Scientist: The target is a CspA family cold shock protein from the Rhizobium/Agrobacterium group.

Target sequence: MPSGRIIKWMTDRGFGFIQEDGERGNAGDFVHISAMPDTDAPRIGQRFDFDRVTGMDGRTKAVNVREVTTWGEAAYL

Starting antibody Fv, numbered sequentially along each chain: VH: QVQLVQSGAEVKKPGASVKVSCKASGYTSTNSFMNWVRQAPGQGLEWMGEISDYPDSPYYDEKFQGRVTMTRDTSISTAYMELSRLRSDDTAVYYCARIDFSGDPSIDYWGQGTTVTVSS VL: DIQMTQSPSFLSASVGDRVTITCRASQSVDDWLAWYQQKPEKAPKRLIYKASQLQSGVPSRFSGSGSGTEFTLTISSLQPEDFATYYCQQYGTGSYTFGQGTKLEIK

Co-folded model of the target and the binder:
């Protein structure tokens, strides 16, 4: 299950790109705001979990984007 | 591989409307935004706006707000741009184009262009 | 909107020359800038994206540099097929905007 960070967001147009952890350069998956867990624009560098699907031309996009929960929930500590 | 094929040239009178079509082949409409860019004779490139399939909600440049309508018919992989209340300075080549989905939202594919001539 | 200003508007040069075209943005676009080549009666073709990334299939004599508000496209050794008009385009925020173009003619 991929996790990554927002690297570009076109706020007025409602889309951007999420780069999976460990990827380099300009690699990223297209993401539309309708796939985001919130209707507010995400911040650059904000982390999410997501699913990846492949389009007809072999290009990928992120779907079912979800907020990352911390492993160190206070109930443990 | 994606190809974008546009409708043929149009000649219109001032005050009329024009509707240009752009059919994508080898590509589903669910995976790309369709942008429209025009170029008047001897002039530069002018971005008009975009239509996507998420939501089906176009975004127009302010210069064209109120005169342009962008739509899609996903069943035939075709996008449309309609420009109303035409003026002689709307004479241009109109391109459809899509963005690069590989992490960079610049335009990477262009249709062949549609010449629209507005003359009285 | 972000305004893009190219210079020069017109350039005449010889085969083998090194040419440089500049593009200035009215406010920062970080590195979200592309360069396009357009030949007469053809659609534009992307050469460079994200300020400096060479499009696949574009000859290595083309290079881009810059960030923020100032950008350059360089052709290190001009070839006959490089006669064209060149446009910069910002995609940092909002509407896309293009520079007015630089027409490159062979002397």
């Amino acid at each position: 299950m991929p996790s990554g960070r927002i690297i570009k967001w076109m706020t007025d147009r409602g889309f951007g790109f999420i780069q999976e952890d460990g990827e380099r350069g300009n690699a990223g998956d297209f993401v539309h705001i309708s796939a985001m867990p919130d209707t507010d624009a995400p911040r650059i560098g904000q982390r999410f979990d997501f699913d990846r699907v492949t389009g007809m031309d072999g290009r990928t996009k992120a779907v079912n984007v979800r907020e990352v929960t911390t492993w160190g929930e206070a109930a443990y500590l | 591989q994606v190809q974008l094929v546009q409708s043929g040239a149009e000649v219109k009178k001032p005050g009329a409307s024009v509707k240009v079509s752009c059919k994508a082949s080898g590509y589903t409409s669910t995976n790309s935004f369709m942008n429209w860019v025009r170029q008047a004779p001897g002039q530069g490139l002018e971005w008009m706006g975009e239509i996507s399939d998420y939501p089906d909600s176009p975004y127009y440049d302010e210069k064209f707000q109120g005169r342009v309508t962008m739509t899609r018919d996903t069943s035939i992989s075709t996008a449309y741009m309609e420009l109303s209340r035409l003026r002689s300075d709307d004479t241009a080549v109109y391109y459809c184009a899509r963005i690069d989905f590989s992490g960079d939202p610049s335009i990477d594919y262009w249709g062949q262009g549609t010449t629209v001539t507005v003359s009285s | 909107d972000i305004q893009m200003t190219q210079s020069p508007s017109f350039l005449s040069a010889s085969v083998g020359d090194r040419v440089t075209i500049t593009c200035r943005a009215s406010q920062s676009v970080d590195d979200w800038l592309a360069w396009y080549q357009q030949k007469p009666e053809k659609a534009p073709k992307r050469l460079i994206y994200k300020a400096s990334q060479l499009q696949s299939g574009v000859p290595s004599r083309f290079s881009g540099s810059g960030s923020g508000t100032e950008f350059t496209l360089t052709i290190s050794s001009l070839q006959p097929e490089d006669f064209a008009t060149y446009y910069c385009q910002q995609y940092g925020t909002g509407s896309y905007t293009f520079g007015q173009g630089t027409k490159l003619e062979i002397k």

Colleague: All the structures and outcomes here are computed predictions, with no experimental check.

Scientist: The first variant combines VH Y59S and VL G94Y. VH Y59 rests against target D12 and R13, while VL G94 only grazes those two and M10. What happens?

Colleague: It is predicted to bind worse than its parent, the starting design, which stays. No reliable pose emerges, so the contacts cannot say which edit is responsible.

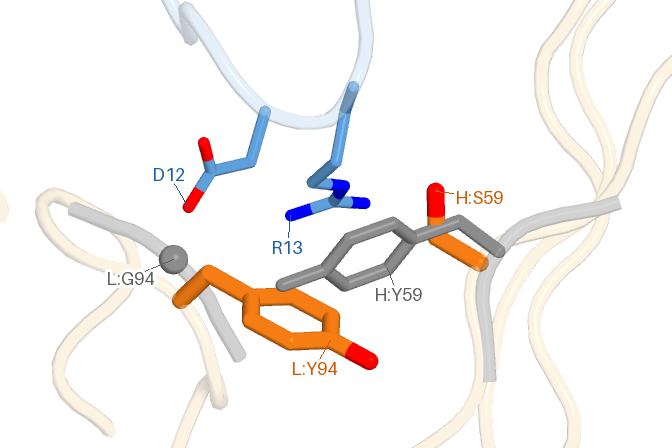
VL G94Y and VH Y59S on the parent's pose near target D12 and R13, with old side chains gray, new ones orange and target residues blue. Here and below, any dashes link polar atoms that lie close in one sampled model; only those that persist from model to model count as bonds in the text.

Scientist: What about VL G94D alone, at that same glycine?

Colleague: The calculation strongly favors it, and it becomes the parent. The aspartate nestles against target M10, D12 and R13 and hydrogen bonds to the backbone of D12 and R13, while its own backbone bonds to R13. A short carboxylate suits a loop's exposed backbone amides, which probably outweighs the nearby negative charge of D12 and the loss of some contacts with target K8.

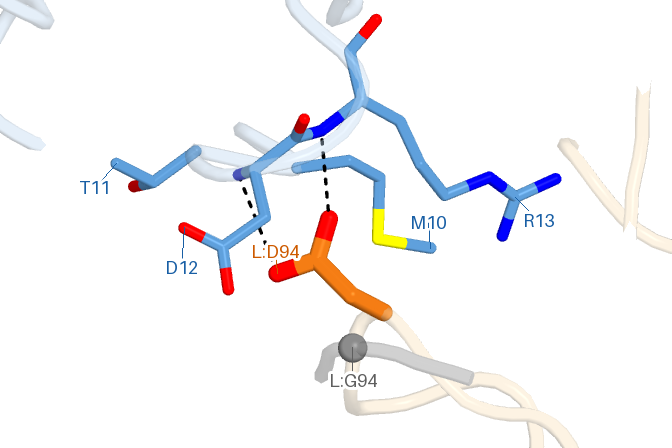
VL G94D beside target M10, T11, D12 and R13.

Scientist: Next are VH F33M and VL Y96E. The phenylalanine lies against target F15 and F30. The tyrosine contacts target M10 and R13 and hydrogen bonds to R13.

Colleague: The pair is predicted to be harmful. Methionine still reaches both rings, and glutamate forms a salt bridge with R13, but the tyrosine's packing is gone. Aromatic surface may matter more here than another charge pair, though neither edit is isolated.

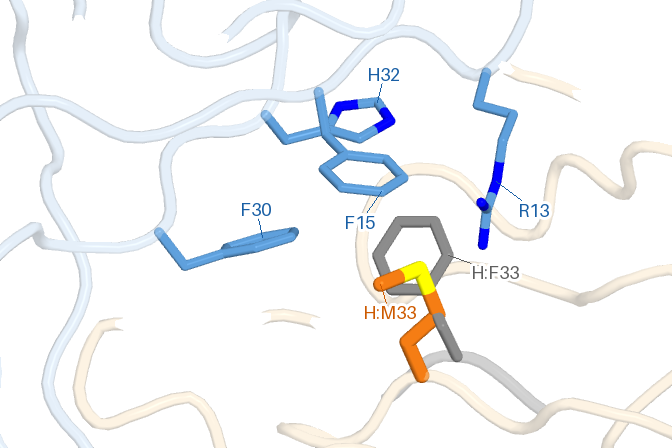
VH F33M with target R13, F15, F30 and H32.

Scientist: VL W32 leans on target K8. How does VL W32Q fare?

Colleague: It is predicted to destabilize the complex. The antibody sits differently, with the glutamine against target I44. The broad indole alongside the lysine may help hold the parent's orientation.

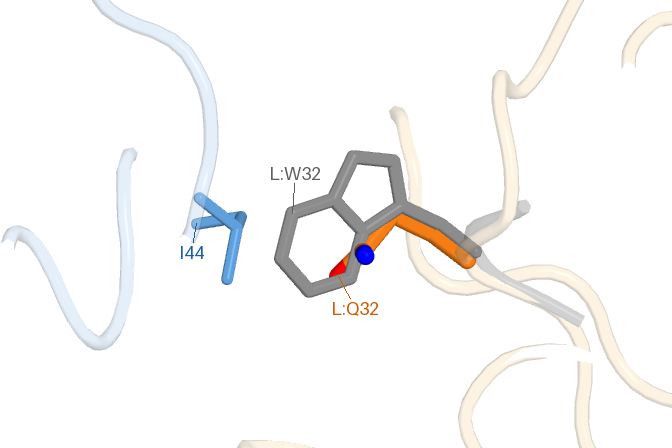
VL W32Q near target I44, with the parent overlaid on the variant's pose.

Scientist: And VH E50K with VH Y54P? The glutamate packs against target R13 and forms a salt bridge with it. The tyrosine contacts target H32 and bonds to it through its own backbone.

Colleague: This variant is disfavored by the calculation. The pose changes, the lysine finds no lasting partner, and the proline backbone bonds to target R59. Putting a positive charge opposite R13 is a plausible cause, as is losing the ring beside H32.

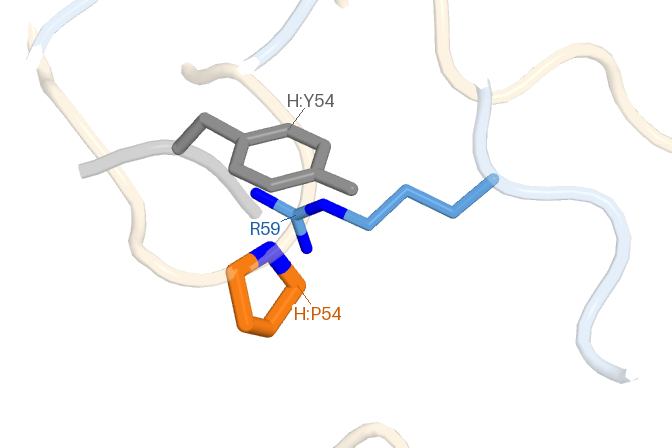
VH Y54P near target R59, with the parent overlaid on the variant's pose.

Scientist: VH Y27 touches target D57, and VH R98 sits near the like-charged target R59. What do VH Y27K and VH R98I do together?

Colleague: Predicted binding is worse. The lysine makes no consistent contact, and the isoleucine only brushes R59. VH D108 also loses its salt bridge to R59, and VH F33 comes off target F15. Removing an apparent repulsion may disturb the residues arranged around it, although the lost tyrosine could also be responsible.

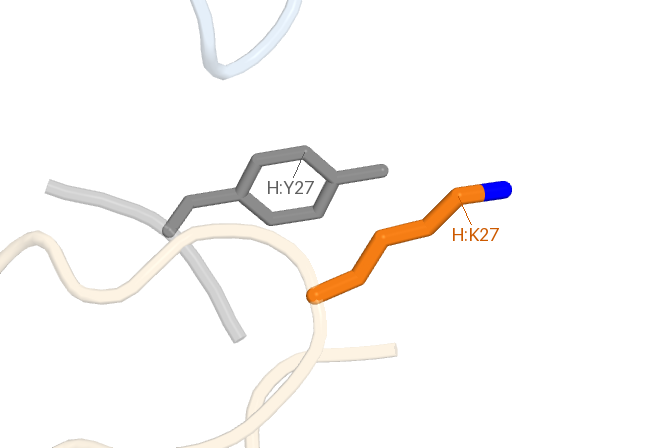
VH Y27K, with no target residue close enough to be drawn.

Scientist: Now VH Y59R and VL D94Y. Both old residues contact target D12 and R13, and the aspartate bonds to that loop's backbone.

Colleague: They are predicted to be very harmful, and no dependable pose results. Tyrosine probably cannot reproduce the aspartate's compact hydrogen bonding, and the new arginine may repel target R13.

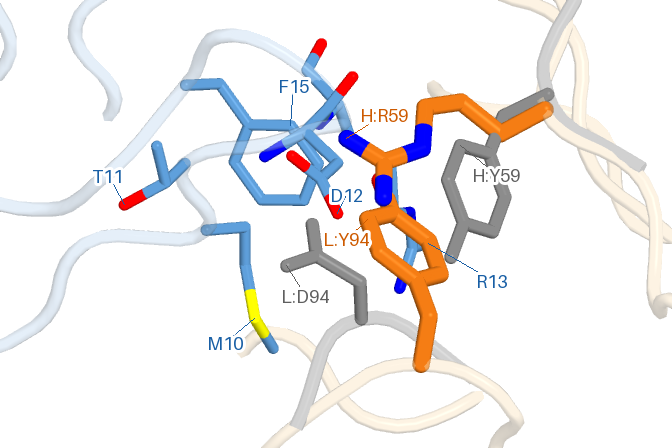
VL D94Y and VH Y59R on the parent's pose, with target M10 through R13 and F15.

Scientist: What does VH Y54N do by itself, replacing the ring against target H32?

Colleague: It is predicted to bind worse. Asparagine hardly reaches H32. Since this is a single edit, it suggests that the tyrosine's packing is useful in its own right.

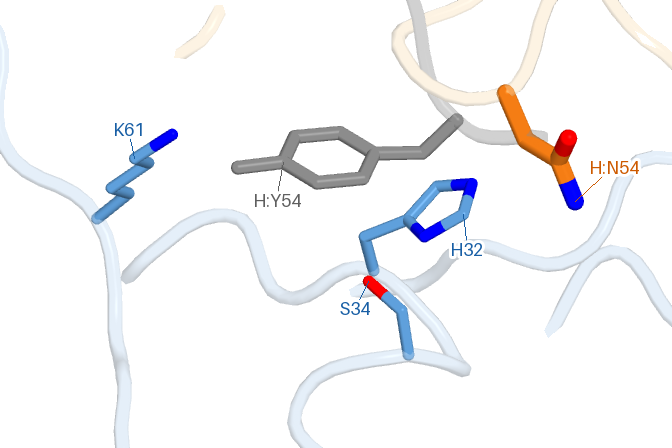
VH Y54N with target H32, S34 and K61.

Scientist: Take VH E50F with VH Y59H. These replace the salt bridge to target R13 and the tyrosine against target D12 and R13.

Colleague: The calculation strongly disfavors them. There is no trustworthy pose to inspect, but phenylalanine cannot balance the arginine's charge, and histidine offers less surface than tyrosine. Either could contribute.

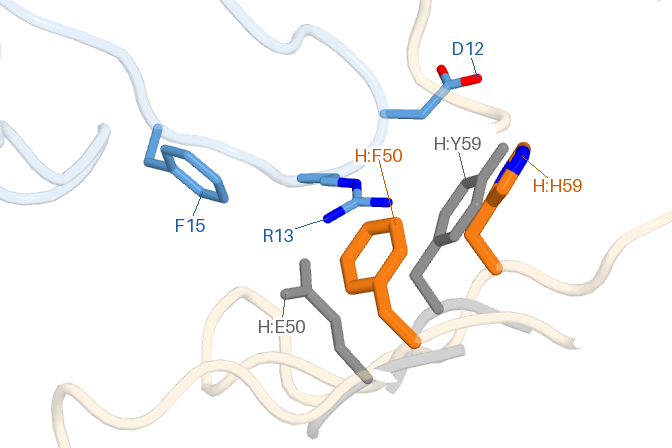
VH E50F and VH Y59H with target D12, R13 and F15.

Scientist: How about VH E50S and VH Y54A, shortening the side chains that meet target R13 and H32?

Colleague: Together they are predicted to destabilize the complex. Serine hydrogen bonds to R13, and alanine keeps the backbone bond to H32. Those bonds apparently do not make up for the missing salt bridge and packing.

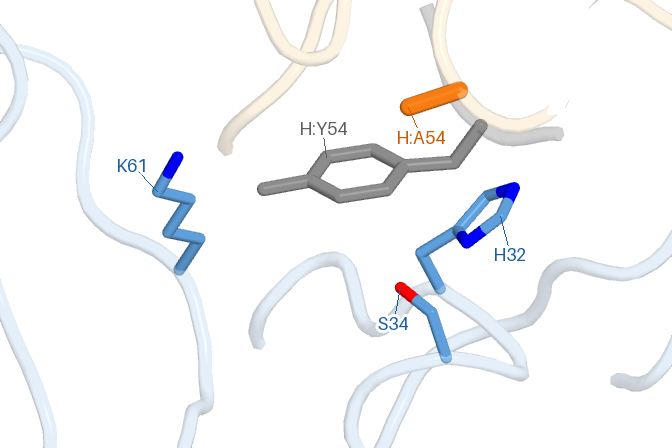
VH Y54A with target H32, S34 and K61.

Scientist: VH S102 skims target G28, and the backbone of VL G92 bonds to target K8. What comes of VH S102M with VL G92Y?

Colleague: That variant is predicted to bind better, so both edits pass into the parent. Methionine lies against target R59, while tyrosine preserves the backbone bond to K8. The added packing may help, but the credit cannot be divided between the edits.

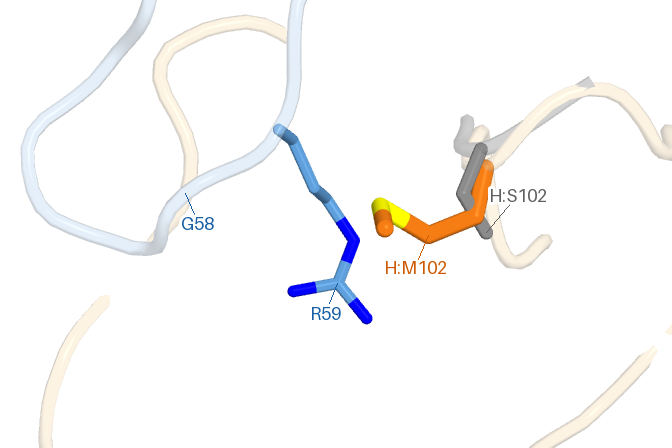
VH S102M with target G58 and R59.

Scientist: Then VH M102D and VL D94H, changing that methionine on target R59 and the aspartate, which now bonds to the backbone of target T11, D12 and R13?

Colleague: They are predicted to destabilize the complex greatly, leaving the pose uncertain. Histidine is probably a poor substitute for the carboxylate in that loop, though VH D102 may add its own cost.

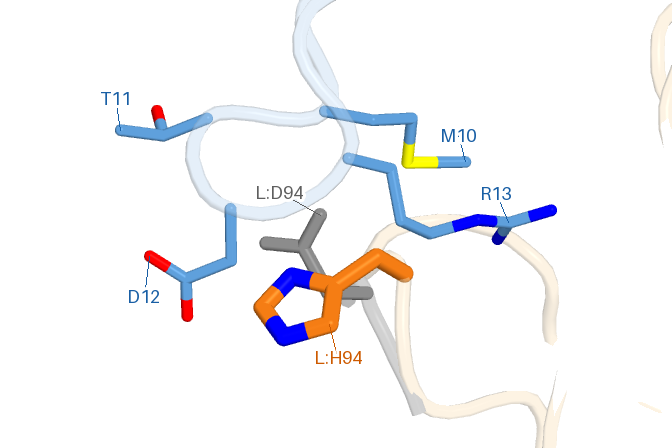
VL D94H on the parent's pose, with target M10, T11, D12 and R13.

Scientist: What about VL D94W with VL Y96Q? Both old residues contact target M10 and hydrogen bond to R13.

Colleague: Predicted binding is far worse, again without a reliable pose. Tryptophan may crowd the loop and forfeit the aspartate's bonds, while glutamine removes a neighboring ring.

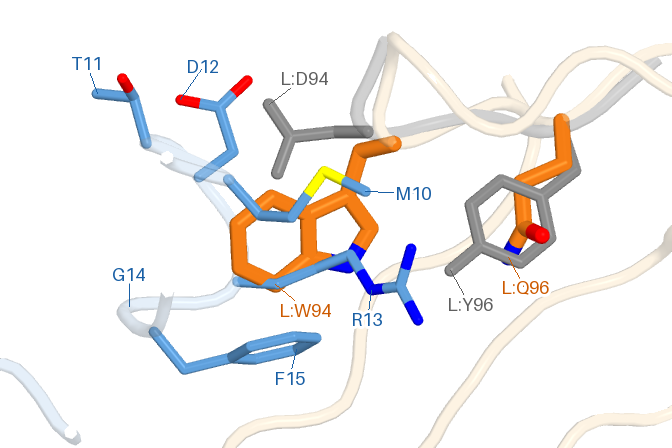
VL D94W and VL Y96Q on the parent's pose, with target M10 through F15.

Scientist: Consider VH M102N and VL Y49R. The methionine rests on target R59, and the framework tyrosine lightly touches target N26.

Colleague: The pair is predicted to be helpful, giving a new parent. Asparagine only grazes target F17, N26 and G28, and arginine only grazes N26. Nearby, however, VH G103 gains a backbone-to-backbone bond with target G28, and VH I99 gains packing against target F15 and a backbone bond to R59. Some packing on target M10 and R13 is lost. The benefit may come from CDR-H3 settling differently, though neither edit is isolated.

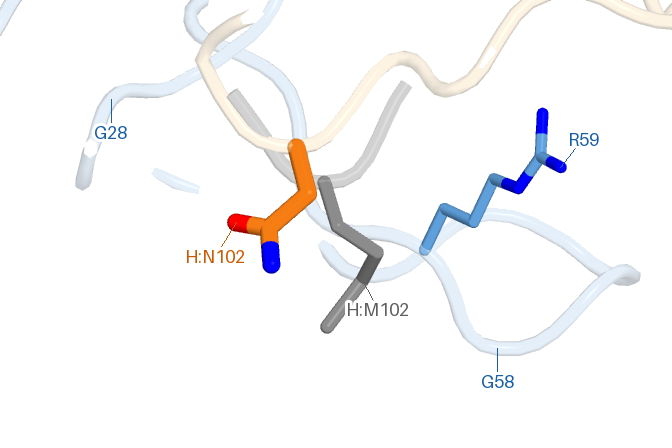
VH M102N with target G28, G58 and R59.

Scientist: How do VH F33Y and VH D104Y fare? The phenylalanine contacts target F15 and F30, and the aspartate just reaches target F17 and N26.

Colleague: They are heavily disfavored by the calculation. VH Y33 keeps both ring contacts and VH Y104 meets target A27, but the backbone bond to target G28 disappears, as does the packing of VL K50 on target N26. Extra bulk may displace CDR-H3, or the added hydroxyl at VH 33 may suit its nonpolar neighbors poorly.

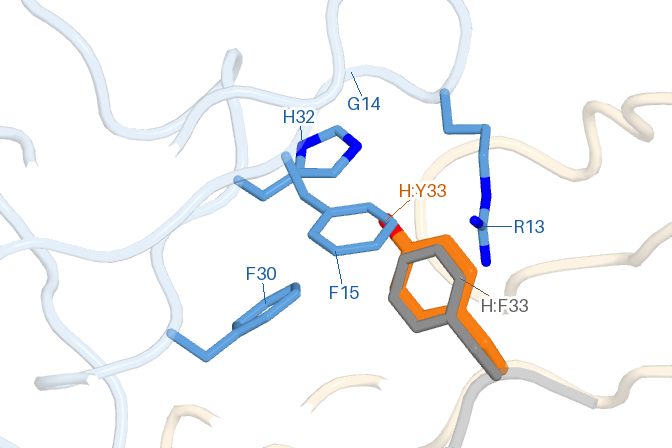
VH F33Y with target R13, G14, F15, F30 and H32.

Scientist: VH I99 sits against target F15, with its backbone bonded to target R59. And VH I99Y?

Colleague: It is predicted to be very harmful. Tyrosine makes only glancing contact with target R13 and F15, the backbone bond goes, and VH W47 leaves R13. Despite new contacts elsewhere with target K61 and M10, the long ring seems to fit poorly where the compact isoleucine sits.

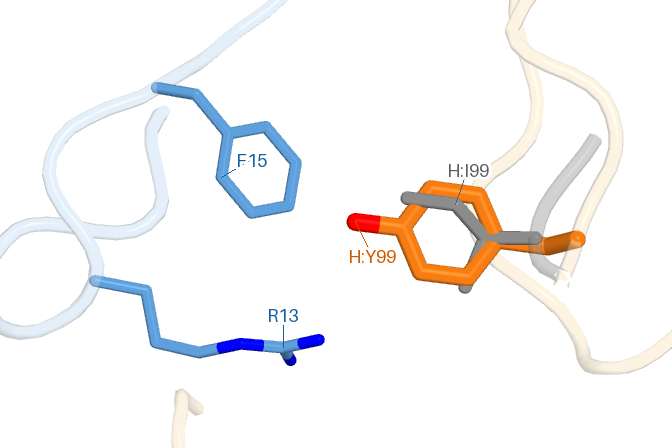
VH I99Y with target R13 and F15.

Scientist: What of VH Y54P with VL Q53S? In this parent the tyrosine contacts target F30 and H32, and the glutamine hydrogen bonds to target N26.

Colleague: The calculation disfavors the variant. Serine keeps the bond to N26, but proline scarcely meets H32, and the bond between VH G103 and target G28 is lost. The missing ring is a likely contributor, consistent with the other edits at VH 54.

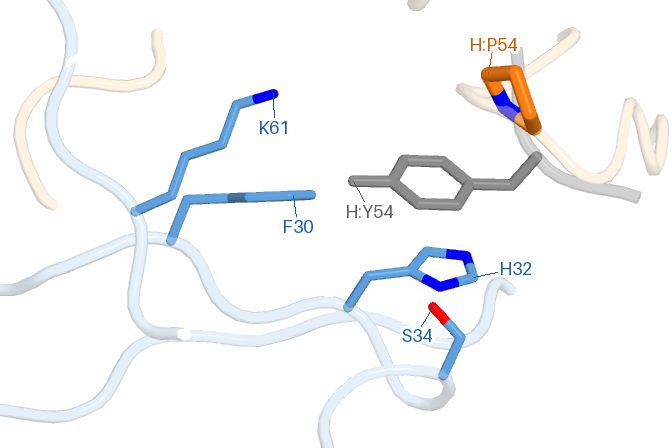
VH Y54P with target F30, H32, S34 and K61.

Scientist: VH S32 has no persistent target contact. What does VH S32E do?

Colleague: It is predicted to be harmless but no real help, so the parent stays. Glutamate forms a salt bridge with target R59, yet it also approaches the negative target D57, and VH I99 loses its backbone bond to R59. These effects may cancel.

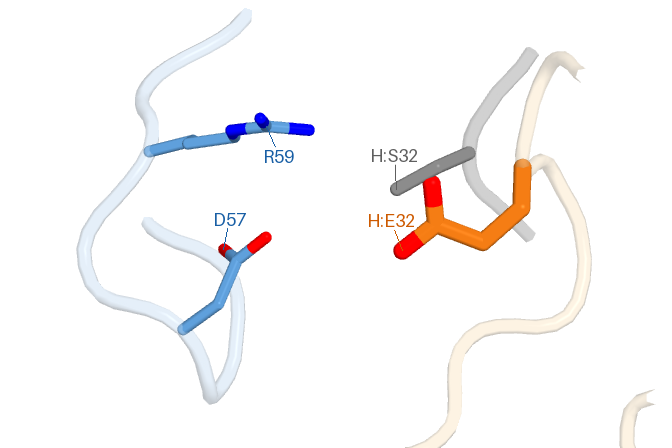
VH S32E with target D57 and R59.

Scientist: Which design comes out best overall?

Colleague: The one carrying VH S102N, VL Y49R, VL G92Y and VL G94D. It is predicted to bind far better than the start, with a confidently modelled interface.

Its sequence: VH: QVQLVQSGAEVKKPGASVKVSCKASGYTSTNSFMNWVRQAPGQGLEWMGEISDYPDSPYYDEKFQGRVTMTRDTSISTAYMELSRLRSDDTAVYYCARIDFNGDPSIDYWGQGTTVTVSS VL: DIQMTQSPSFLSASVGDRVTITCRASQSVDDWLAWYQQKPEKAPKRLIRKASQLQSGVPSRFSGSGSGTEFTLTISSLQPEDFATYYCQQYYTDSYTFGQGTKLEIK

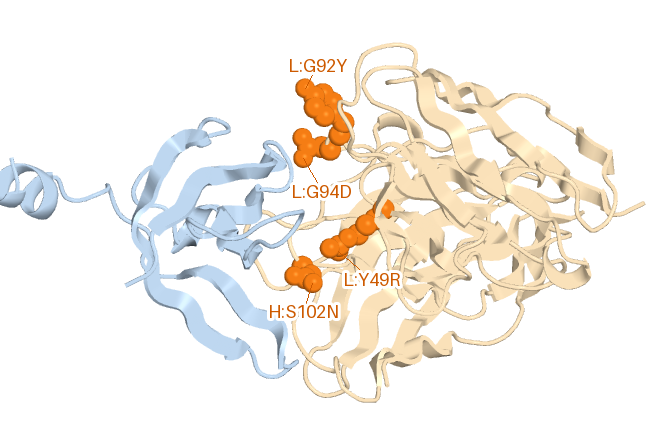
The whole final complex, with the target pale blue, the binder pale orange and side chains that differ from the start as orange spheres.

Scientist: So what does this target want from a binder?

Colleague: The predictions favor a close hold on the target loop from M10 to R13. The clearest preference is aspartate at VL 94, bonding to the loop's backbone. Around target R13, they favor an acid at VH 50 and the aromatic surfaces of VH W47, VH Y59 and VL Y96, though that evidence comes from paired edits and modelled contacts.

The target's aromatic face of F15, F17, F30 and H32 is best covered by nonpolar surface of matching shape: VH F33, F101 and P105, with a ring at VH 54 and a compact isoleucine at VH 99. At the edges, the predictions favor VL W32 against target K8 and a CDR-H3 backbone able to bond to target G28 and R59.

They argue against bulky rings at VL 94 or VH 99, removing the acid at VH 50, and shrinking VH Y54 or VL W32. An added salt bridge brings no predicted gain in the variants where it comes at the cost of packing or a backbone bond.